The target is the Rap1a immunity protein domain-containing protein from Oxalicibacterium flavum.

Target sequence: MQMLLVGSFNTFALDGNYYHNVCNAKDAREGICVGFINGFMNGVSAQAYLTKQQKFFCLPEHVTTLQLIDLFKKQLRDEPQIRHLPSEVLFGGLLKDTFPCR

Starting antibody Fv, with heavy (HC) and light (LC) chains each numbered sequentially: VH: QVQLQESGPGLVKPSETLSVTCTVSGGSLTEWFVSYGWIRQPPGKGLEWIGSIYAAGLPYYNPSLKSRVTISVDTSKNQFSLKLSSVTAADTAVYYCARKDYFRRKKKKKKKSEEEHHWGQGTLVTVSS VL: DIQMTQSPSTLSASVGDSVTITCRASQSISNLLAWYQQKPGKAPKLLIYKTSTLASGVPSRFSGSGSGTEFTLTISSLQPDDFATYYCQQESGSLETFGQGTKLEIK

All structures and outcomes here are computed predictions, and none has been checked by experiment.

Round 1 changed HC tyrosine 102 to leucine, and predicted affinity fell. In CDR-H3, the tyrosine had packed against the target's His84 and Leu85, whereas leucine reached only Leu85. The broad aromatic ring probably spanned the two residues in a way the shorter side chain could not. The starting design remained the incumbent, the best design so far.

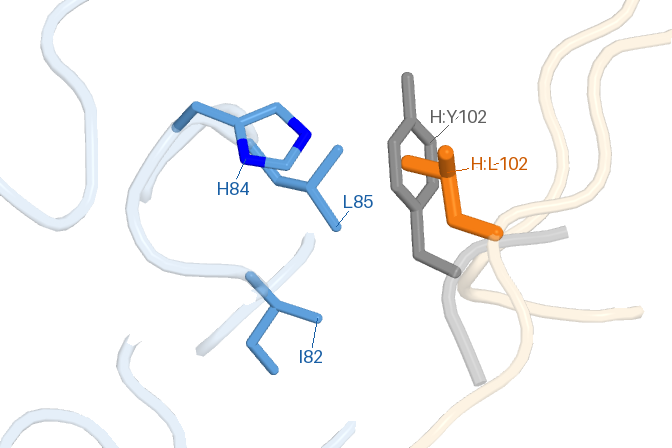
HC tyrosine 102 to leucine near target Ile82, His84 and Leu85, with the old side chain gray, the new one orange and target residues blue. These views use one predicted model apiece and draw its polar contacts as dashes; the text follows the consensus of the predictions, so the two can differ.

Round 2 combined HC proline 59 to glycine, HC tyrosine 61 to threonine and LC serine 94 to asparagine. Predicted affinity stayed about level. HC Thr61 made a backbone hydrogen bond to target Asn10, while LC Asn94 rested on target Pro86 as serine had. The binder shifted, adding contacts elsewhere but losing HC Tyr60's hydrogen bond to target Glu88 and HC Tyr102's packing on target His84. Gains and losses may have cancelled, and the incumbent stood.

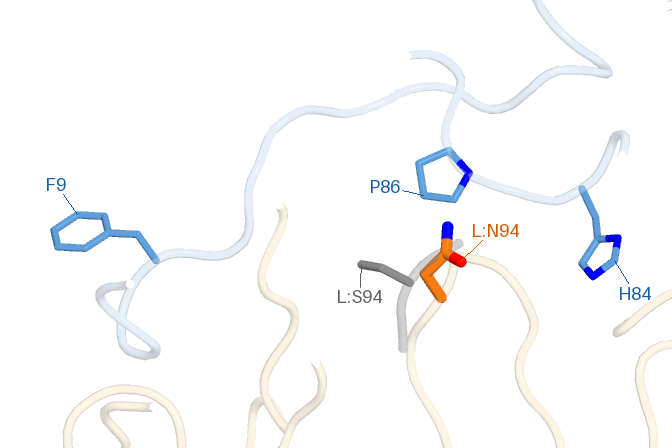
LC serine 94 to asparagine, with target Phe9, His84 and Pro86.

In round 3, HC tyrosine 54 to histidine, HC leucine 58 to glutamine and LC leucine 32 to tyrosine gave a comparable predicted binder. In CDR-H2, His54 kept the target's Pro86 and Val89 but lost Leu85, and Gln58 gave up Val89 to graze Glu88. LC Tyr32 retained target His84 and added a hydrogen bond to target Asn17. The smaller ring at HC 54 seemed tolerable in this company, but the set was not kept.

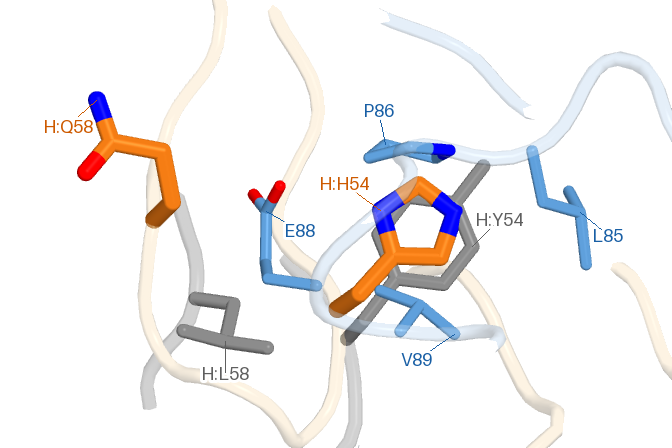
HC tyrosine 54 to histidine and leucine 58 to glutamine, with target Leu85, Pro86, Glu88 and Val89.

Round 4 tried LC serine 94 to leucine, with no appreciable change in predicted affinity. This CDR-L3 position extended its reach from target Pro86 to Ala13 and Leu85, as a larger nonpolar side chain might. However, HC Tyr60 lost its bond to target Glu88 and HC Arg104 came off target Ile82, possibly offsetting the gain. Serine stayed.

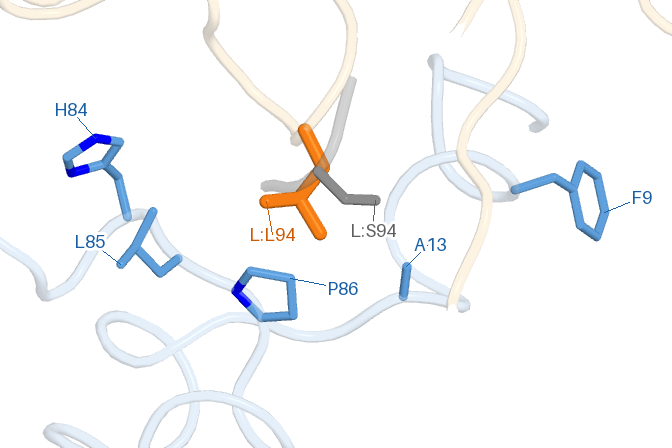
LC serine 94 to leucine, with target Phe9, Ala13, His84, Leu85 and Pro86.

HC tryptophan 32 to serine, in round 5, left predicted affinity much as it was. The CDR-H1 tryptophan had lain across the target's Phe56, Val89, Gly92, Gly93 and Lys96. Serine replaced all that with a hydrogen bond to target Asp97, and LC Lys50 picked up one to the backbone of target Gln81. These bonds may have compensated, though extensive packing evidently need not make a residue indispensable. The incumbent kept its tryptophan.

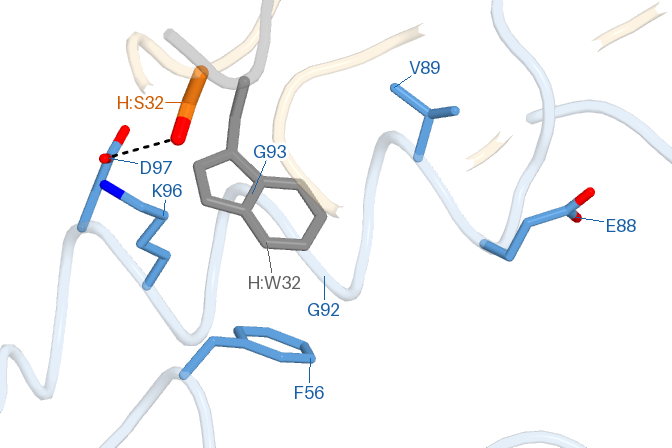
HC tryptophan 32 to serine, with target Phe56, Glu88, Val89, Gly92, Gly93, Lys96 and Asp97.

Round 6 changed HC tyrosine 54 to arginine and produced a far poorer predicted binder. Tyrosine had covered the target's Leu85, Pro86 and Val89, but the variant could not be placed reliably on the target. A flexible, charged side chain was presumably ill suited to this nonpolar patch, which had accommodated the rings of tyrosine and histidine. The mutation was dropped.

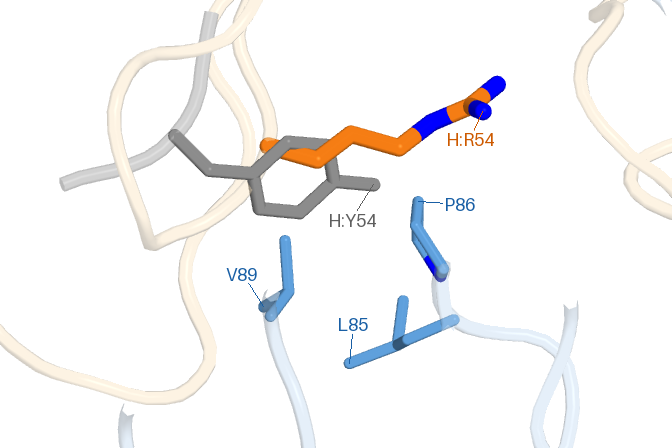
HC tyrosine 54 to arginine, with the variant laid onto the earlier design's pose beside target Leu85, Pro86 and Val89.

With HC alanine 56 to isoleucine in round 7, predicted affinity rose. The CDR-H2 alanine had made no lasting contact, whereas isoleucine packed against the target's Phe40, Phe56 and Glu88. Its branched hydrocarbon probably filled space beside the two aromatic rings that a methyl group had left empty. HC Trp32 also gained a hydrogen bond to the backbone of target Val89, and HC Phe33 settled onto target Leu85 and Val89 as HC Tyr54 left Leu85. This variant became the incumbent.

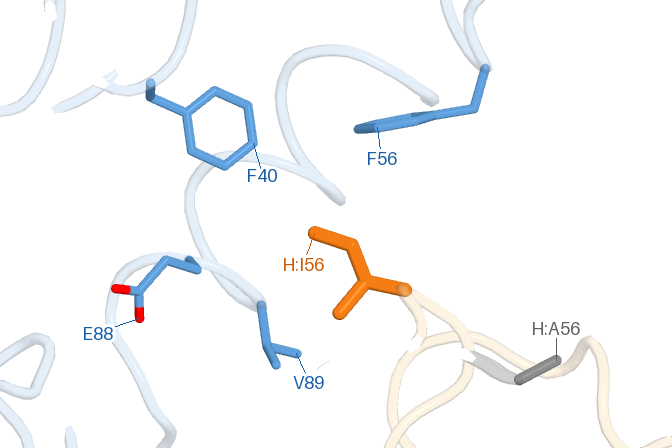
HC alanine 56 to isoleucine, with the old binder laid onto the new pose beside target Phe40, Phe56, Glu88 and Val89.

Round 8 brought together HC leucine 58 to tyrosine, HC tyrosine 60 to serine and LC leucine 32 to valine, and predicted affinity fell sharply. HC Tyr58 added target Pro86 to its contact with Glu88, and LC Val32 still touched target His84. HC Ser60, however, lost the tyrosine's packing on target Ala13 and Pro86, and the binder moved, taking HC Ile56 off target Phe40. Removing the ring at HC 60 was a plausible cause, though it was not isolated. All three were discarded.

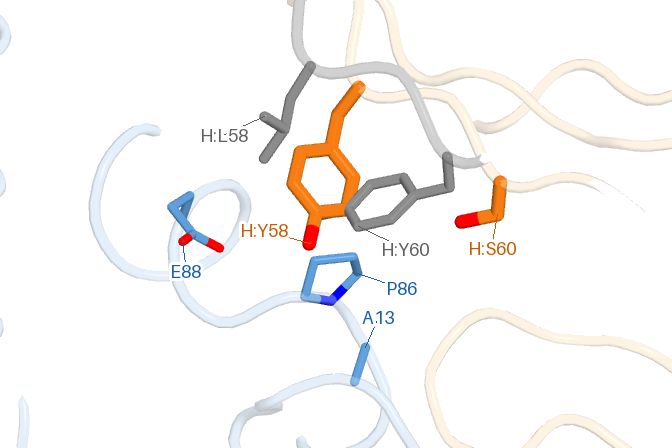
HC leucine 58 to tyrosine and tyrosine 60 to serine, with target Ala13, Pro86 and Glu88.

Round 9, HC glutamate 114 to leucine, made little difference to predicted affinity. The glutamate had no stable contact, and leucine only brushed target Gln81, while HC Phe33 lost target Leu85. This part of CDR-H3 seemed too peripheral for a hydrophobic side chain to help, and the incumbent was unchanged.

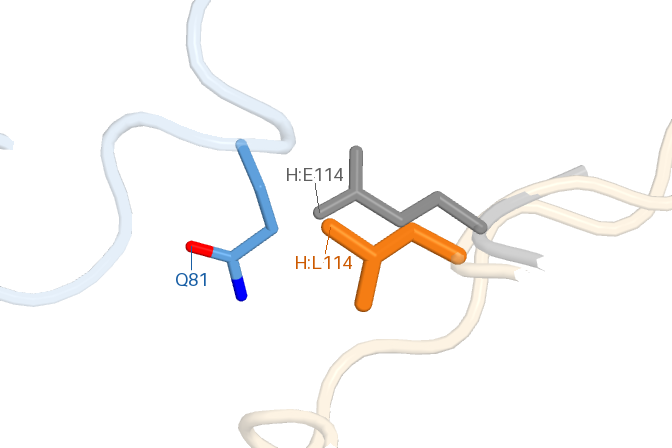
HC glutamate 114 to leucine, with target Gln81.

In round 10, HC tyrosine 54 to isoleucine, HC isoleucine 56 to valine and LC glycine 93 to asparagine made a much poorer predicted binder. No dependable pose emerged. The mutations removed the ring over target Pro86 and Val89, shortened the side chain against target Phe40 and Phe56, and added bulk near target Phe12 and Ala13. Any could have contributed, although the result echoed the earlier loss of a ring at HC 54. None was kept.

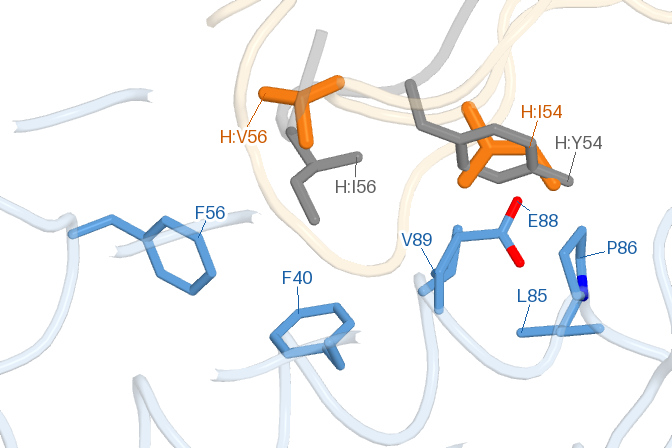
HC tyrosine 54 to isoleucine and isoleucine 56 to valine, with target Phe40, Phe56, Leu85, Pro86, Glu88 and Val89.

Round 11 tested HC phenylalanine 33 to tyrosine, tyrosine 60 to lysine and arginine 104 to phenylalanine. Predicted affinity declined. HC Tyr33 kept much of its nonpolar packing and hydrogen-bonded to target Gln75, but HC Lys60 lost target Ala13 and Pro86. Uncharged HC Phe104 could not replace arginine's salt bridges to target Glu79 and Asp97, and the pose shifted. The losses likely outweighed the new bond, so the incumbent held.

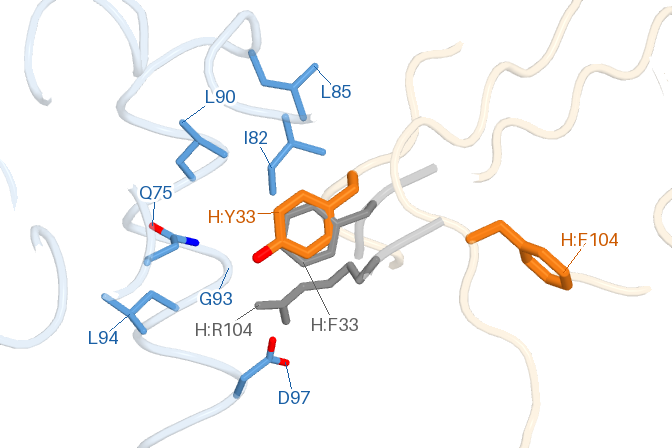
HC phenylalanine 33 to tyrosine and arginine 104 to phenylalanine, with target Gln75, Ile82, Leu85, Leu90, Gly93, Leu94 and Asp97.

Round 12 changed HC phenylalanine 103 to glutamate, yielding a better predicted binder. Phenylalanine had no persistent contact, while glutamate packed against target Gln81 and formed a backbone hydrogen bond with it. HC Arg105 also came to rest on Gln81. Exchanging an unused hydrophobic ring for an acid may have helped the strongly basic CDR-H3 settle against this polar spot. The mutation joined HC Ile56 in the new incumbent.

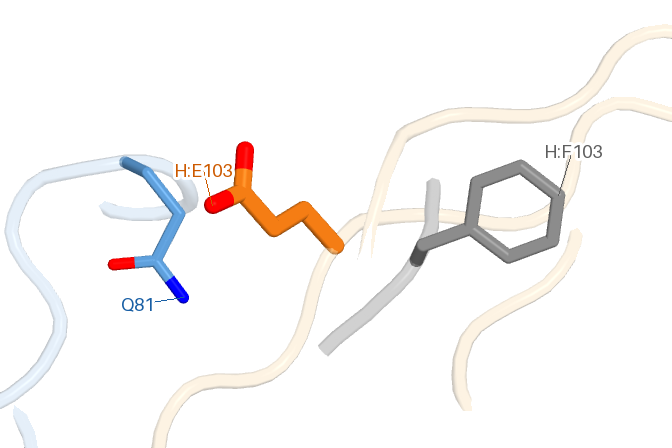
HC phenylalanine 103 to glutamate, with target Gln81.

After HC tyrosine 36 to tryptophan, aspartate 101 to tyrosine and arginine 105 to lysine in round 13, predicted affinity rose. HC 36 and 101 made no sustained target contact before or after. HC Lys105 lost arginine's backbone hydrogen bond to target Glu79 and only skimmed Gln81. HC Glu103 also lost its hold on Gln81, while HC Tyr102 regained target His84. These contacts did not explain the improvement, which might have come from changes in loop shape. All three mutations entered the incumbent, with none individually credited.

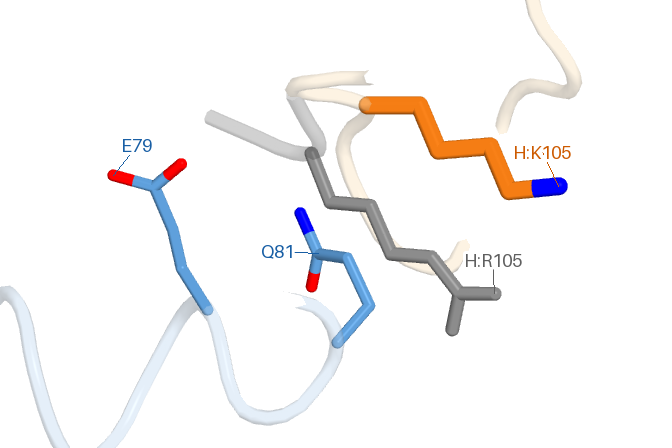
HC arginine 105 to lysine, with target Glu79 and Gln81.

Round 14 combined HC tyrosine 102 to threonine, lysine 105 to isoleucine and lysine 107 to valine, giving a poorer predicted binder. HC Ile105 packed on target Gln81, and HC 107 stayed clear of the target. HC Thr102 kept target Leu85 but lost His84, just as leucine had in round 1, which made the missing ring the likeliest cause. The set was rejected.

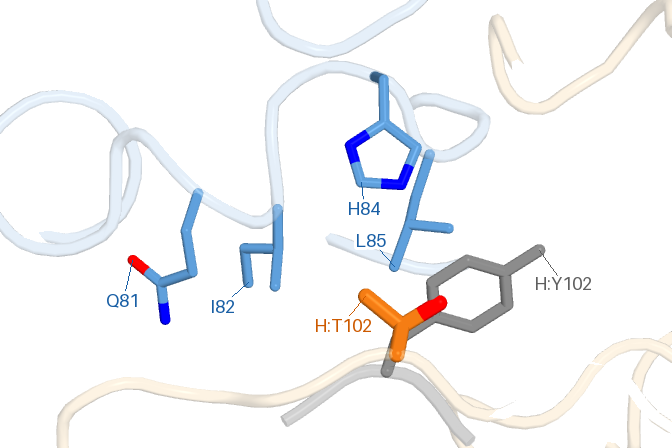
HC tyrosine 102 to threonine, with target Gln81, Ile82, His84 and Leu85.

Predicted affinity fell in round 15 with HC tyrosine 60 to phenylalanine. Both rings packed on target Ala13 and Pro86, so the contacts offered no clear explanation. The hydroxyl appeared to matter, although its early hydrogen bond to target Glu88 was already absent from the incumbent. Tyrosine was retained.

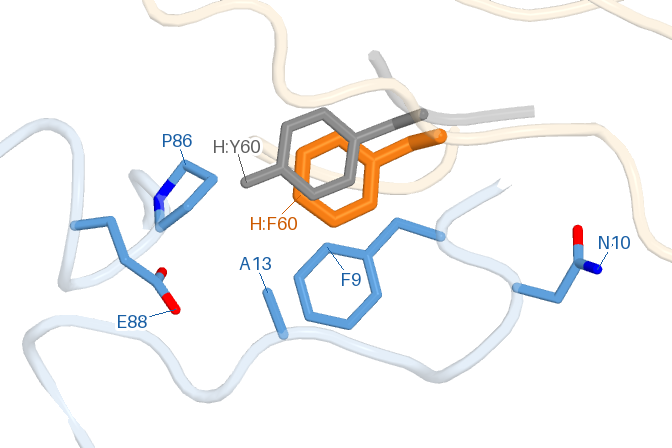
HC tyrosine 60 to phenylalanine, with target Phe9, Asn10, Ala13, Pro86 and Glu88.

Round 16 changed LC leucine 95 to histidine, and predicted affinity was essentially unmoved. Neither side chain engaged the target consistently, so this CDR-L3 position probably had little to gain or lose. The incumbent stayed.

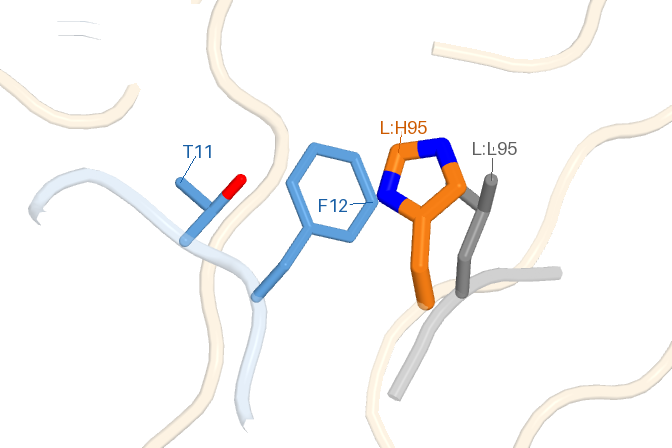
LC leucine 95 to histidine, with target Thr11 and Phe12.

The best design overall was the round 13 incumbent, a far better predicted binder than the start, with a confidently modelled interface. It carried five HC mutations: tyrosine 36 to tryptophan, alanine 56 to isoleucine, aspartate 101 to tyrosine, phenylalanine 103 to glutamate and arginine 105 to lysine.

Final sequence: VH: QVQLQESGPGLVKPSETLSVTCTVSGGSLTEWFVSWGWIRQPPGKGLEWIGSIYAIGLPYYNPSLKSRVTISVDTSKNQFSLKLSSVTAADTAVYYCARKYYERKKKKKKKKSEEEHHWGQGTLVTVSS VL: DIQMTQSPSTLSASVGDSVTITCRASQSISNLLAWYQQKPGKAPKLLIYKTSTLASGVPSRFSGSGSGTEFTLTISSLQPDDFATYYCQQESGSLETFGQGTKLEIK

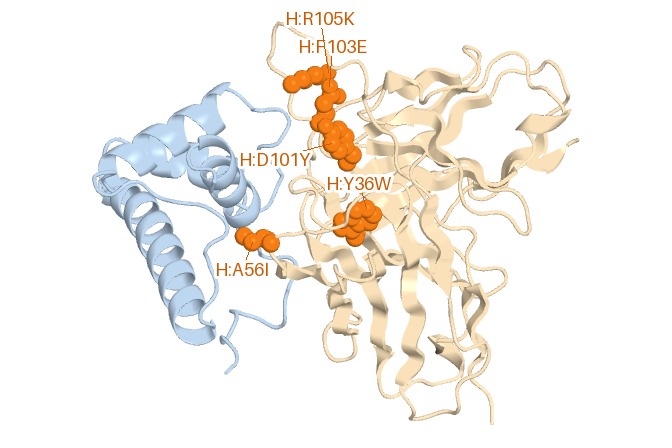
The whole final complex, with the target pale blue, the binder pale orange and side chains that differ from the start as orange spheres.

Against this target, the predictions favored nonpolar and aromatic coverage of the stretch from His84 to Gly93. That meant a ring at HC 54 over target Pro86 and Val89, tyrosine at HC 60 against target Ala13 and Pro86, and tyrosine at HC 102 across target His84 and Leu85. At HC 56, isoleucine reaching target Phe40 and Glu88 was preferred to alanine. HC Phe33 and Trp32 completed the packing, though serine could stand in for the tryptophan.

On the polar side, the predictions favored glutamate over phenylalanine at HC 103. They were also consistent with keeping the positive charge of HC Arg104 between target Glu79 and Asp97, although it was never changed alone. HC Trp36, Tyr101 and Lys105 were supported only as a group. The changes to avoid were arginine at HC 54, smaller nonaromatic residues at HC 102 and replacements for HC Tyr60, even phenylalanine. Added hydrophobic bulk at LC 94 or HC 114 brought no predicted benefit.